The target was an ArsR/SmtB family transcription factor from Actinomycetes, and the binder was a 71-residue minibinder with three helices.

Target sequence: MTDVFALVAEPSRRRILDELSATDGLLVGDIVEATGLSQSNVSKHLGVLRQGNLVYGIPEGKARRYRIEPSALAPIEEWLAPYRRKWTDAIESLARHLDETPERTDHGH

Starting binder sequence: SDAAMLKIVAEQKRQLKAMKPFLGIPVGSVAAVNRLEDKLNDFEDVVKKGKPRDDKKKAFKKLEDAWKIVN

In silico complex, binder last:
Amino acid sequence: MTDVFALVAEPSRRRILDELSATDGLLVGDIVEATGLSQSNVSKHLGVLRQGNLVYGIPEGKARRYRIEPSALAPIEEWLAPYRRKWTDAIESLARHLDETPERTDHGH
Amino acid sequence: SDAAMLKIVAEQKRQLKAMKPFLGIPVGSVAAVNRLEDKLNDFEDVVKKGKPRDDKKKAFKKLEDAWKIVN
């Protein structure tokens, strides 16, 4: 059973996922054009992603349109959620410190 | 204070390193995540160098905007 974090972390697969997320699905040729990866590499990575249930293919004539399986990303989003909250809090804290930091007296007055 | 801000930035840099492979999916992109990291480093540098408050605010605005795109 392939770990979804390992599937996503590989750079070529991440690039494919980014392109799929931007559209309502892509054919292999579209993915090759968008990513610049070779057709053999794209086909290999799509196979790994499909075997891991992160993407699925929809028959479209003789070709197959690939889409991200939305539920497969849930563990990643759940893992990220506390980090997103901490980052948002940190941004707000930095804003407060900038408003409270005394201005140097050079020409900033 | 600048010291307090640098402590916050140091922690956010550590967190970003852990998040980076997974951040921006399906929203955002690798380019957006890389920009976030760049703006965090830029803000840190401006604060470390003791630049004027206006310079710190300008760098912070870019960091804040980059976070909004990724978040």

The site was mostly helical. It ran along the target's L73 to D99, where nonpolar and aromatic residues such as W79, L80, Y83, W87, I91, L94 and L98 lay among polar ones such as R84 and T88, and it included a patch near the target's N-terminus around F5 and R14. Each design below made one mutation in the running best, which at first was the starting binder. All structures and outcomes here came from computation, and no affinity was measured.

## Design 1: N71M

Carrying N71M, the binder was predicted to interact with the target more weakly than the running best did. N71, the binder's last residue, had hydrogen-bonded to the target's R84 through both backbone and side chain. Methionine only grazed the target's R84 and T88, and the bond from binder W67 to T88 disappeared too. A nonpolar side chain was probably a poor partner for this polar spot.

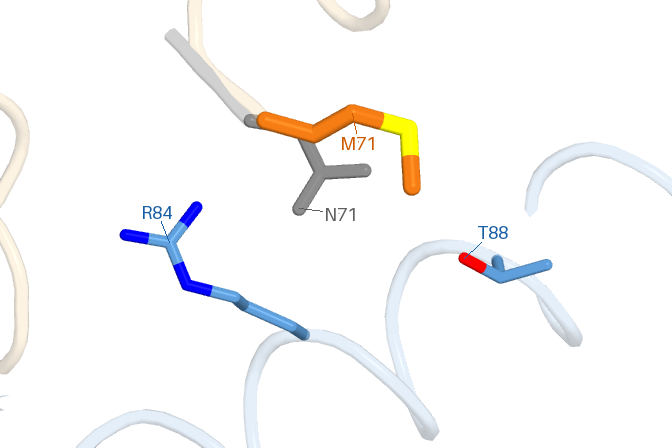
N71M beside the target's R84 and T88, with the old side chain in gray, the new one in orange and target residues in blue. Here and below, any dashes link polar atoms that lie close in one sampled model; the description keeps to bonds found in a majority of the models.

## Design 2: F22L

The F22L variant's affinity was estimated to be lower than that of the running best. In helix 1, the phenylalanine had rested against the target's F5 and W79, whereas leucine reached only W79. Binder M19 also shifted from the target's L80 and W87 toward W79. The smaller side chain apparently could not span the gap between the aromatic rings.

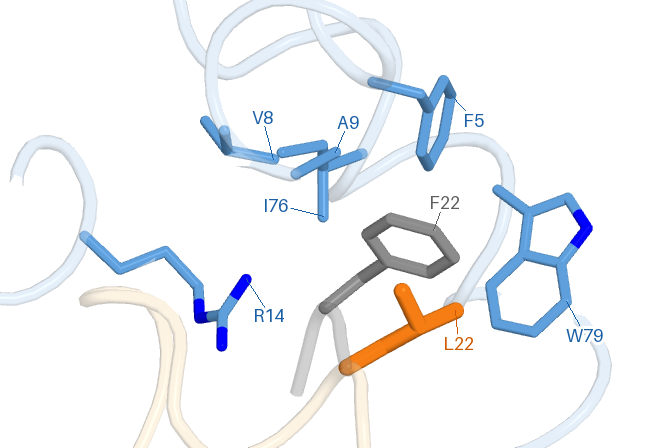
F22L among target residues including F5, I76 and W79.

## Design 3: K20E

Following K20E, the modelled complex was less stable. The lysine, in helix 1, had only brushed the target's R14, and glutamate found no lasting partner, although its charge might seem to suit an arginine. Neighbouring binder M19 lost contact with the target's W87. The effect may have been indirect, since position 20 itself had little contact to lose.

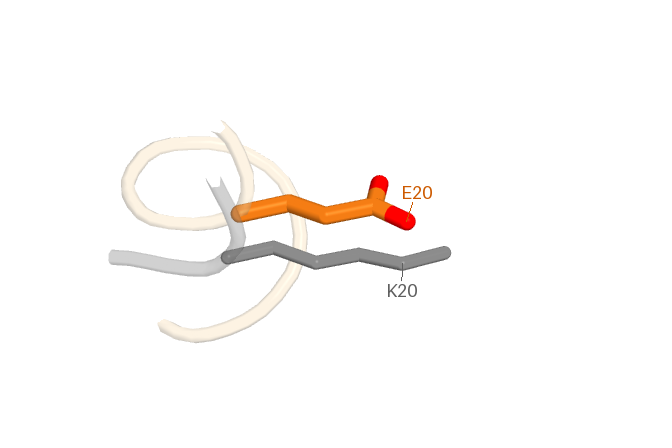
Close-up of K20E, with no target residue near enough to be drawn.

## Design 4: L63W

Relative to the running best, L63W was predicted to bind about the same. The leucine in helix 3 had touched the target's I91, and tryptophan lay against W87 and L94 instead. Binder Q15 gained a hydrogen bond to the target's W87, while binder W67 lost its bond to T88 and N71 its backbone bond to R84. Gains and losses seemed to cancel, and the mutation was not kept.

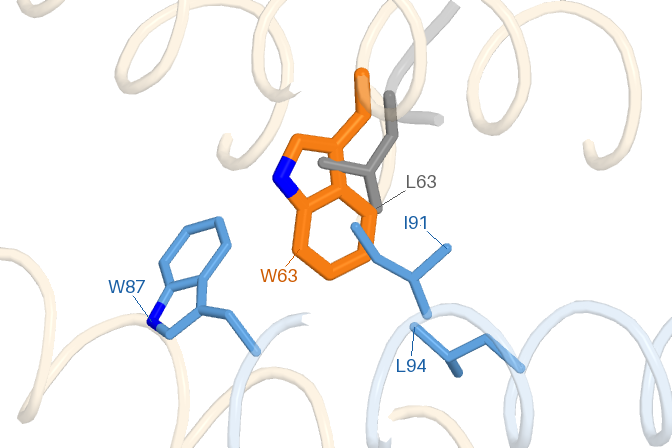
L63W with the target's W87, I91 and L94.

## Design 5: L23D

Computed affinity following L23D turned out far lower. L23, in helix 1, had bonded to the target's R14 through its backbone. Aspartate kept that bond but added no salt bridge. Around it, binder P21 and I25 lost hold of R14, and M19 came off the target's W87. The leucine may have supported the local shape of the binder in a way that a charged side chain could not.

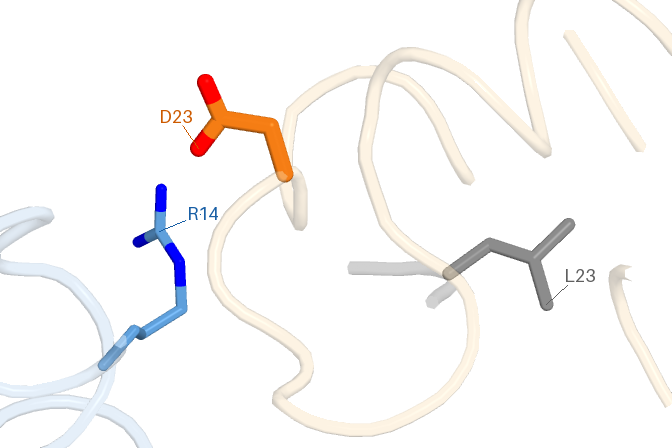
L23D near the target's R14, with the old binder overlaid on the new pose.

## Design 6: M5R

With M5R, the binder was expected to bind less strongly. The methionine, early in helix 1, had nestled against the target's L94, H97 and L98. Arginine still touched the leucines but traded packing on H97 for a hydrogen bond to its backbone. That bond probably did not repay the cost of bringing a charge onto a largely nonpolar surface.

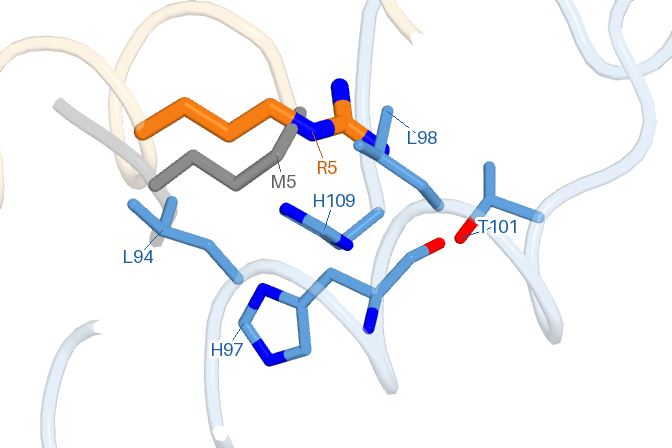
M5R with target residues including L94, H97 and L98.

## Design 7: P21E

Carrying P21E, the binder formed a far weaker predicted interaction than the running best. The backbone of P21, in helix 1, had accepted a hydrogen bond from the target's R14, but glutamate made no persistent contact. Binder L23 also lost R14, F22 left the target's F5, and M19 left W87. Proline restricts the backbone, so it plausibly held this whole stretch in a shape that fitted the target.

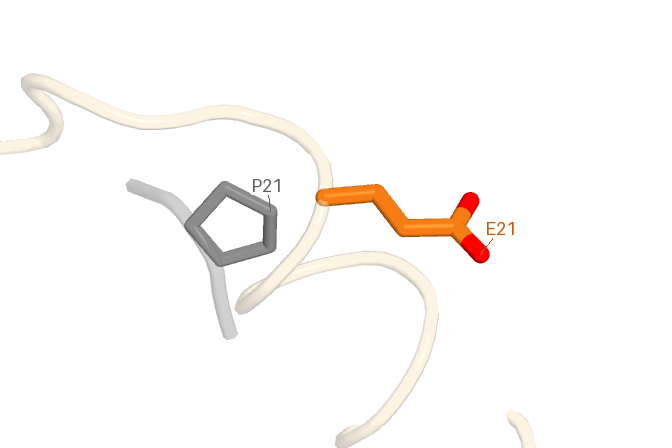
P21E with the old binder overlaid on the new pose and no target residue near enough to be drawn.

## Design 8: L16F

The L16F variant's affinity was estimated to be close to that of the running best. Leucine and phenylalanine both leaned on the target's W87 from helix 1, and the ring found no additional partner. Elsewhere, binder R53 gained a bond to the backbone of the target's E100, while W67 lost its bond to T88. Either nonpolar side chain seemed adequate, and leucine stayed.

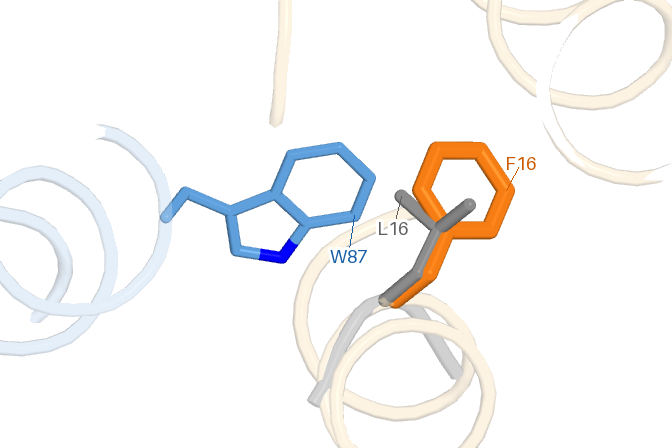
L16F beside the target's W87.

## Design 9: M19F

Following M19F, the complex was predicted to be less stable. From helix 1, methionine had fitted among the target's L80, Y83 and W87. Phenylalanine kept Y83 but exchanged the others for W79, and binder Q15 came away from the target's Y83 and K86. A flexible chain probably followed this uneven surface better than a rigid ring.

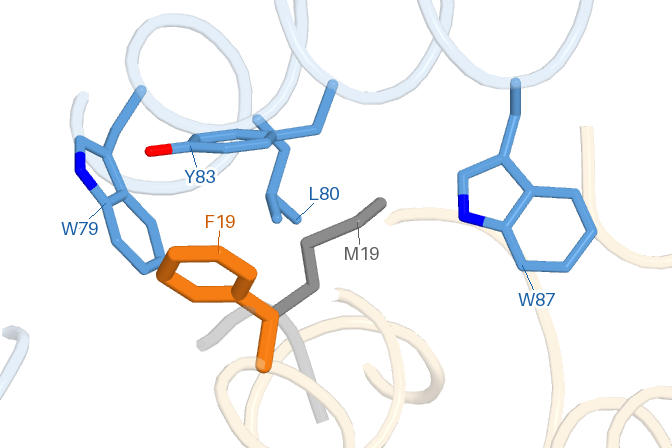
M19F among the target's W79, L80, Y83 and W87.

## Design 10: Q15F

Relative to the running best, Q15F bound worse in the prediction. The glutamine in helix 1 had lain along the target's Y83 and K86, while phenylalanine touched only K86. Binder L16 and M19 both lost the target's W87, and M19 lost L80 as well. The bulky ring may have pushed this part of the helix away.

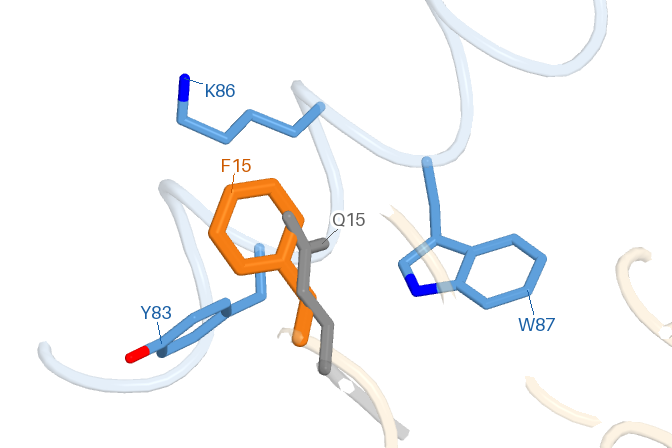
Q15F with the target's Y83, K86 and W87.

## Design 11: W67Y

Predicted affinity following W67Y came out far lower. The tryptophan, late in helix 3, had packed against the target's R84, W87 and I91 and hydrogen-bonded to T88. Tyrosine retained only W87 and I91, and binder Q15 and L16 lost their target contacts. Although also aromatic and able to donate a hydrogen bond, tyrosine apparently could not reproduce the breadth and geometry of the indole ring.

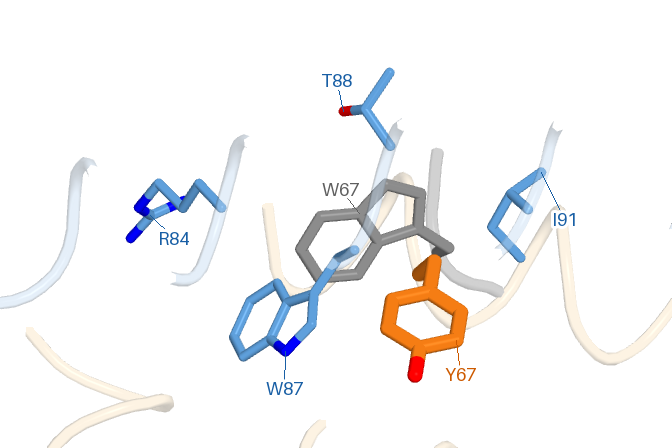
W67Y with the target's R84, W87, T88 and I91.

## Design 12: W67E

Mutated to carry W67E, the binder was expected to bind much less strongly. Of the tryptophan's partners on the target, glutamate kept only I91, and it formed no salt bridge with nearby R84. Binder L23 and V30 also lost the target's R14. As with tyrosine, the likely problem was the missing indole, here perhaps compounded by a charge next to nonpolar residues.

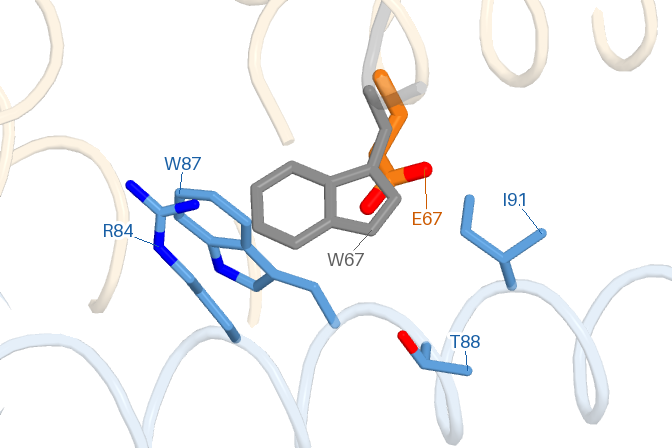
W67E with the target's R84, W87, T88 and I91.

## Design 13: F22I

With F22I, the binder's modelled interaction was weaker than that of the running best. Isoleucine touched the target's W79 and L80 but, like leucine, missed F5. Binder M19 again moved off the target's W87, and P21 lost its bond to R14. The shared pattern suggested that position 22 needed the reach of the phenylalanine ring as well as its hydrophobicity.

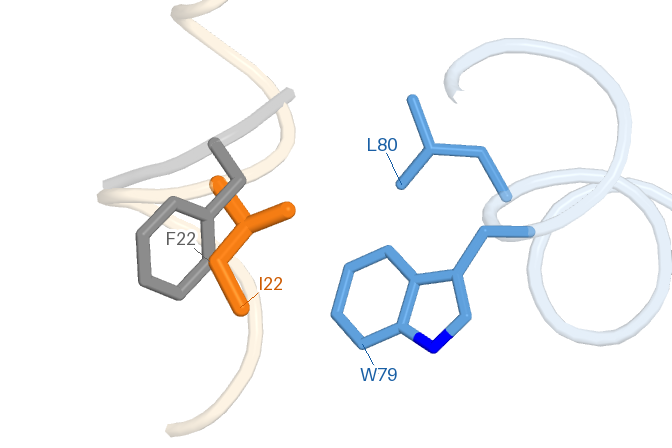
F22I near the target's W79 and L80, with the old binder overlaid on the new pose.

## Design 14: L23E

The L23E variant's affinity was estimated to be below that of the running best. Position 23 lost its backbone bond to the target's R14 and made no stable contact, while binder L16 and M19 slipped off the target's W87. Both acidic replacements thus seemed to unsettle helix 1. The contacts did not explain why glutamate cost less than aspartate, which had kept the bond.

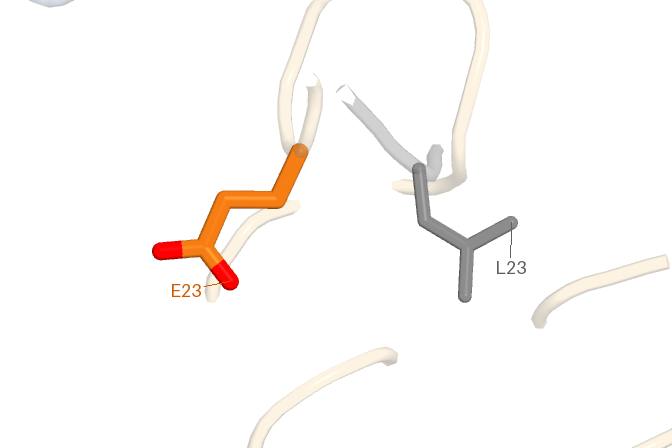
L23E with the old binder overlaid on the new pose and no target residue near enough to be drawn.

## Design 15: L40M

Following L40M, the computed complex was less stable. Methionine touched the target's W87 from helix 2, just as leucine had. The losses lay elsewhere: binder L16 left the target's W87, V30 left R14, and L63 left I91. Leucine's branched shape may have braced the surrounding binder side chains better.

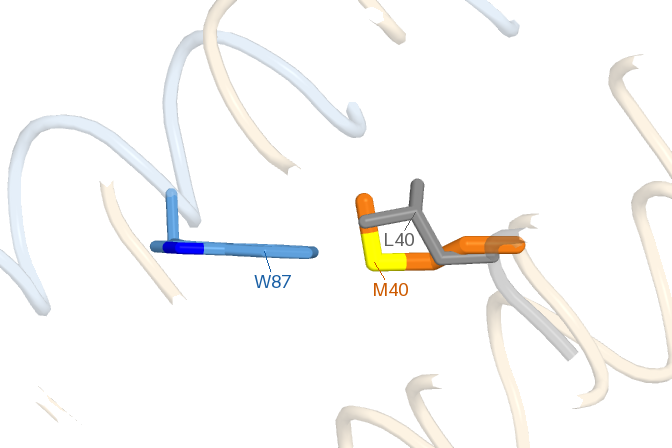
L40M beside the target's W87.

## Design 16: W67V

Relative to the running best, W67V was predicted to bind far worse. The binder could not be placed on the target with confidence, so no new contacts could be described. Valine is much smaller than tryptophan and its side chain cannot hydrogen-bond, so it presumably could neither cover the target's R84, W87 and I91 nor engage T88.

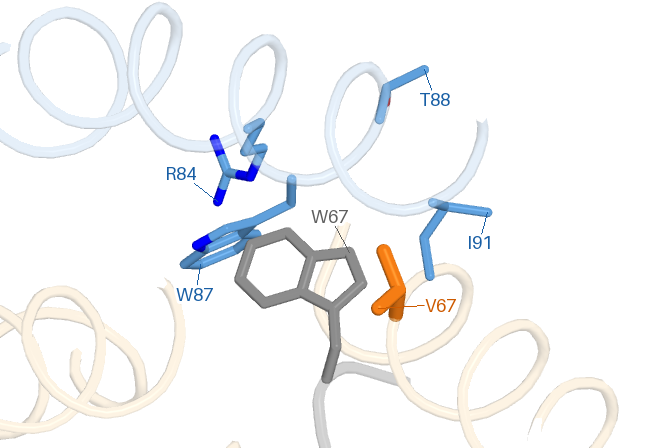
W67V with the target's R84, W87, T88 and I91.

## Design 17: F60L

Modelled affinity following F60L turned out higher. In helix 3, phenylalanine had touched the target's I91, L94, A95 and L98, and leucine kept all but I91. Binder L63 also left I91, but helix 1 gained: Q12 formed a backbone hydrogen bond to the target's W87, Q15 packed against W87, and A18 reached Y83. Trimming the ring may have let the binder settle closer to the target. This design became the running best.

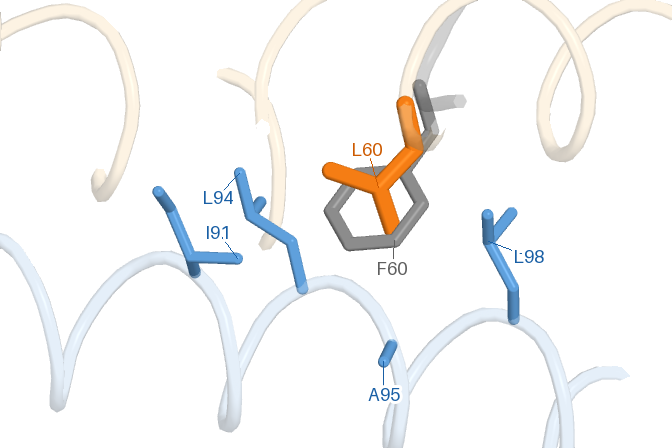
F60L with the target's I91, L94, A95 and L98.

## Design 18: P26I

Given P26I on top of F60L, the binder was expected to bind more strongly. The proline, at the end of helix 1, had touched only the target's L73, whereas isoleucine extended over L73, I76, E77 and L80. Binder F22 gained the target's I76, and I25 moved from R14 to L17. The backbone bonds from binder P21 and L23 to R14 were lost, though P21 now packed against it. The broader, mostly nonpolar contact apparently outweighed those bonds, and this design became the running best.

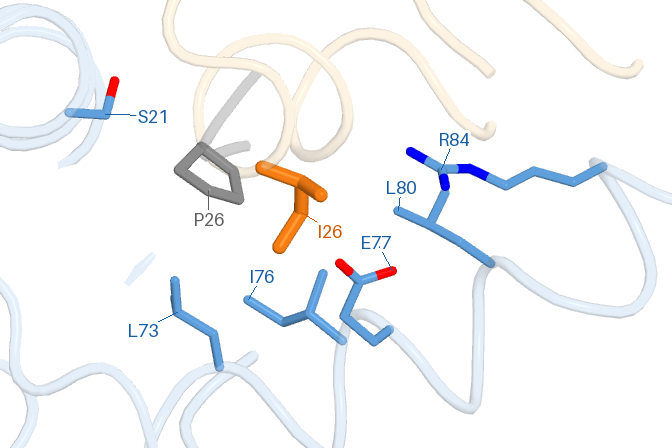
P26I among target residues including L73, I76, E77 and L80.

## Design 19: I8V

Carrying I8V, the binder formed a predicted interaction about equal to that of the running best. Valine, in helix 1, touched the target's A90 and L94 as isoleucine had, and the only loss was binder R53's bond to the backbone of the target's L98. The extra carbon of isoleucine seemed to matter little, and the mutation was not carried forward.

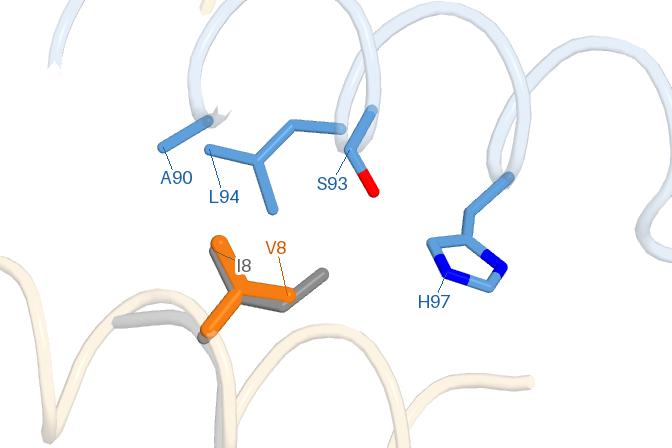
I8V with the target's A90, S93, L94 and H97.

## The final design

The best design overall was design 18, which combined F60L and P26I. Its interface was modelled with confidence, and it was predicted to bind far better than the starting binder.

Final binder sequence: SDAAMLKIVAEQKRQLKAMKPFLGIIVGSVAAVNRLEDKLNDFEDVVKKGKPRDDKKKALKKLEDAWKIVN

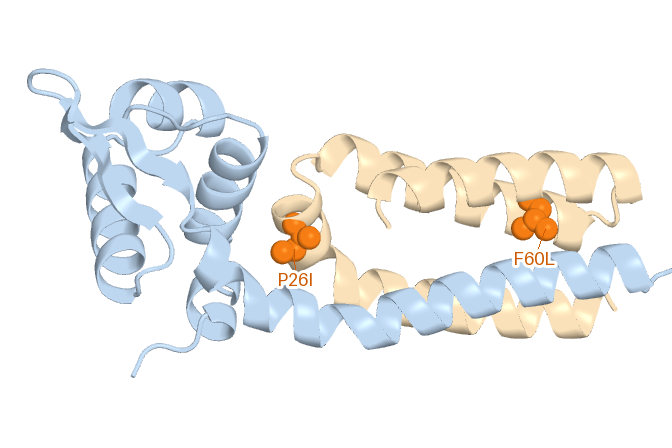
The whole final complex, with the target in pale blue, the binder in pale orange and the side chains that differ from the start as orange spheres.

## What the target wanted

The predictions favored broad, well-fitted nonpolar contact along the target's L73 to L98, centered on W87, which binder Q12, Q15, L16, M19, L36, L40, L63 and W67 all touched in the final design. Tryptophan was strongly favored at binder position 67, where it also bonded to the target's T88. Phenylalanine suited position 22, between the target's F5 and W79, and flexible methionine suited position 19. Isoleucine at position 26 covered the patch around the target's L73 and I76, while leucine did better than phenylalanine at position 60, facing L94, A95 and L98.

The predictions also favored keeping binder M5, K20, P21, L23 and L40, along with polar side chains at positions 15 and 71. Positions 8, 16 and 63 each tolerated the nonpolar alternative tried, without gain.

The changes to avoid were smaller side chains at binder positions 22 and 67, phenylalanine at 15 and 19, and arginine at 5. Acids at positions 20, 21, 23 and 67 all lowered predicted affinity, and none formed a salt bridge with the target's R14 or R84. Several unfavorable mutations also pulled neighbouring residues off the target's W87, so the predictions favored side chains that preserved the fit around them as well as their own contacts.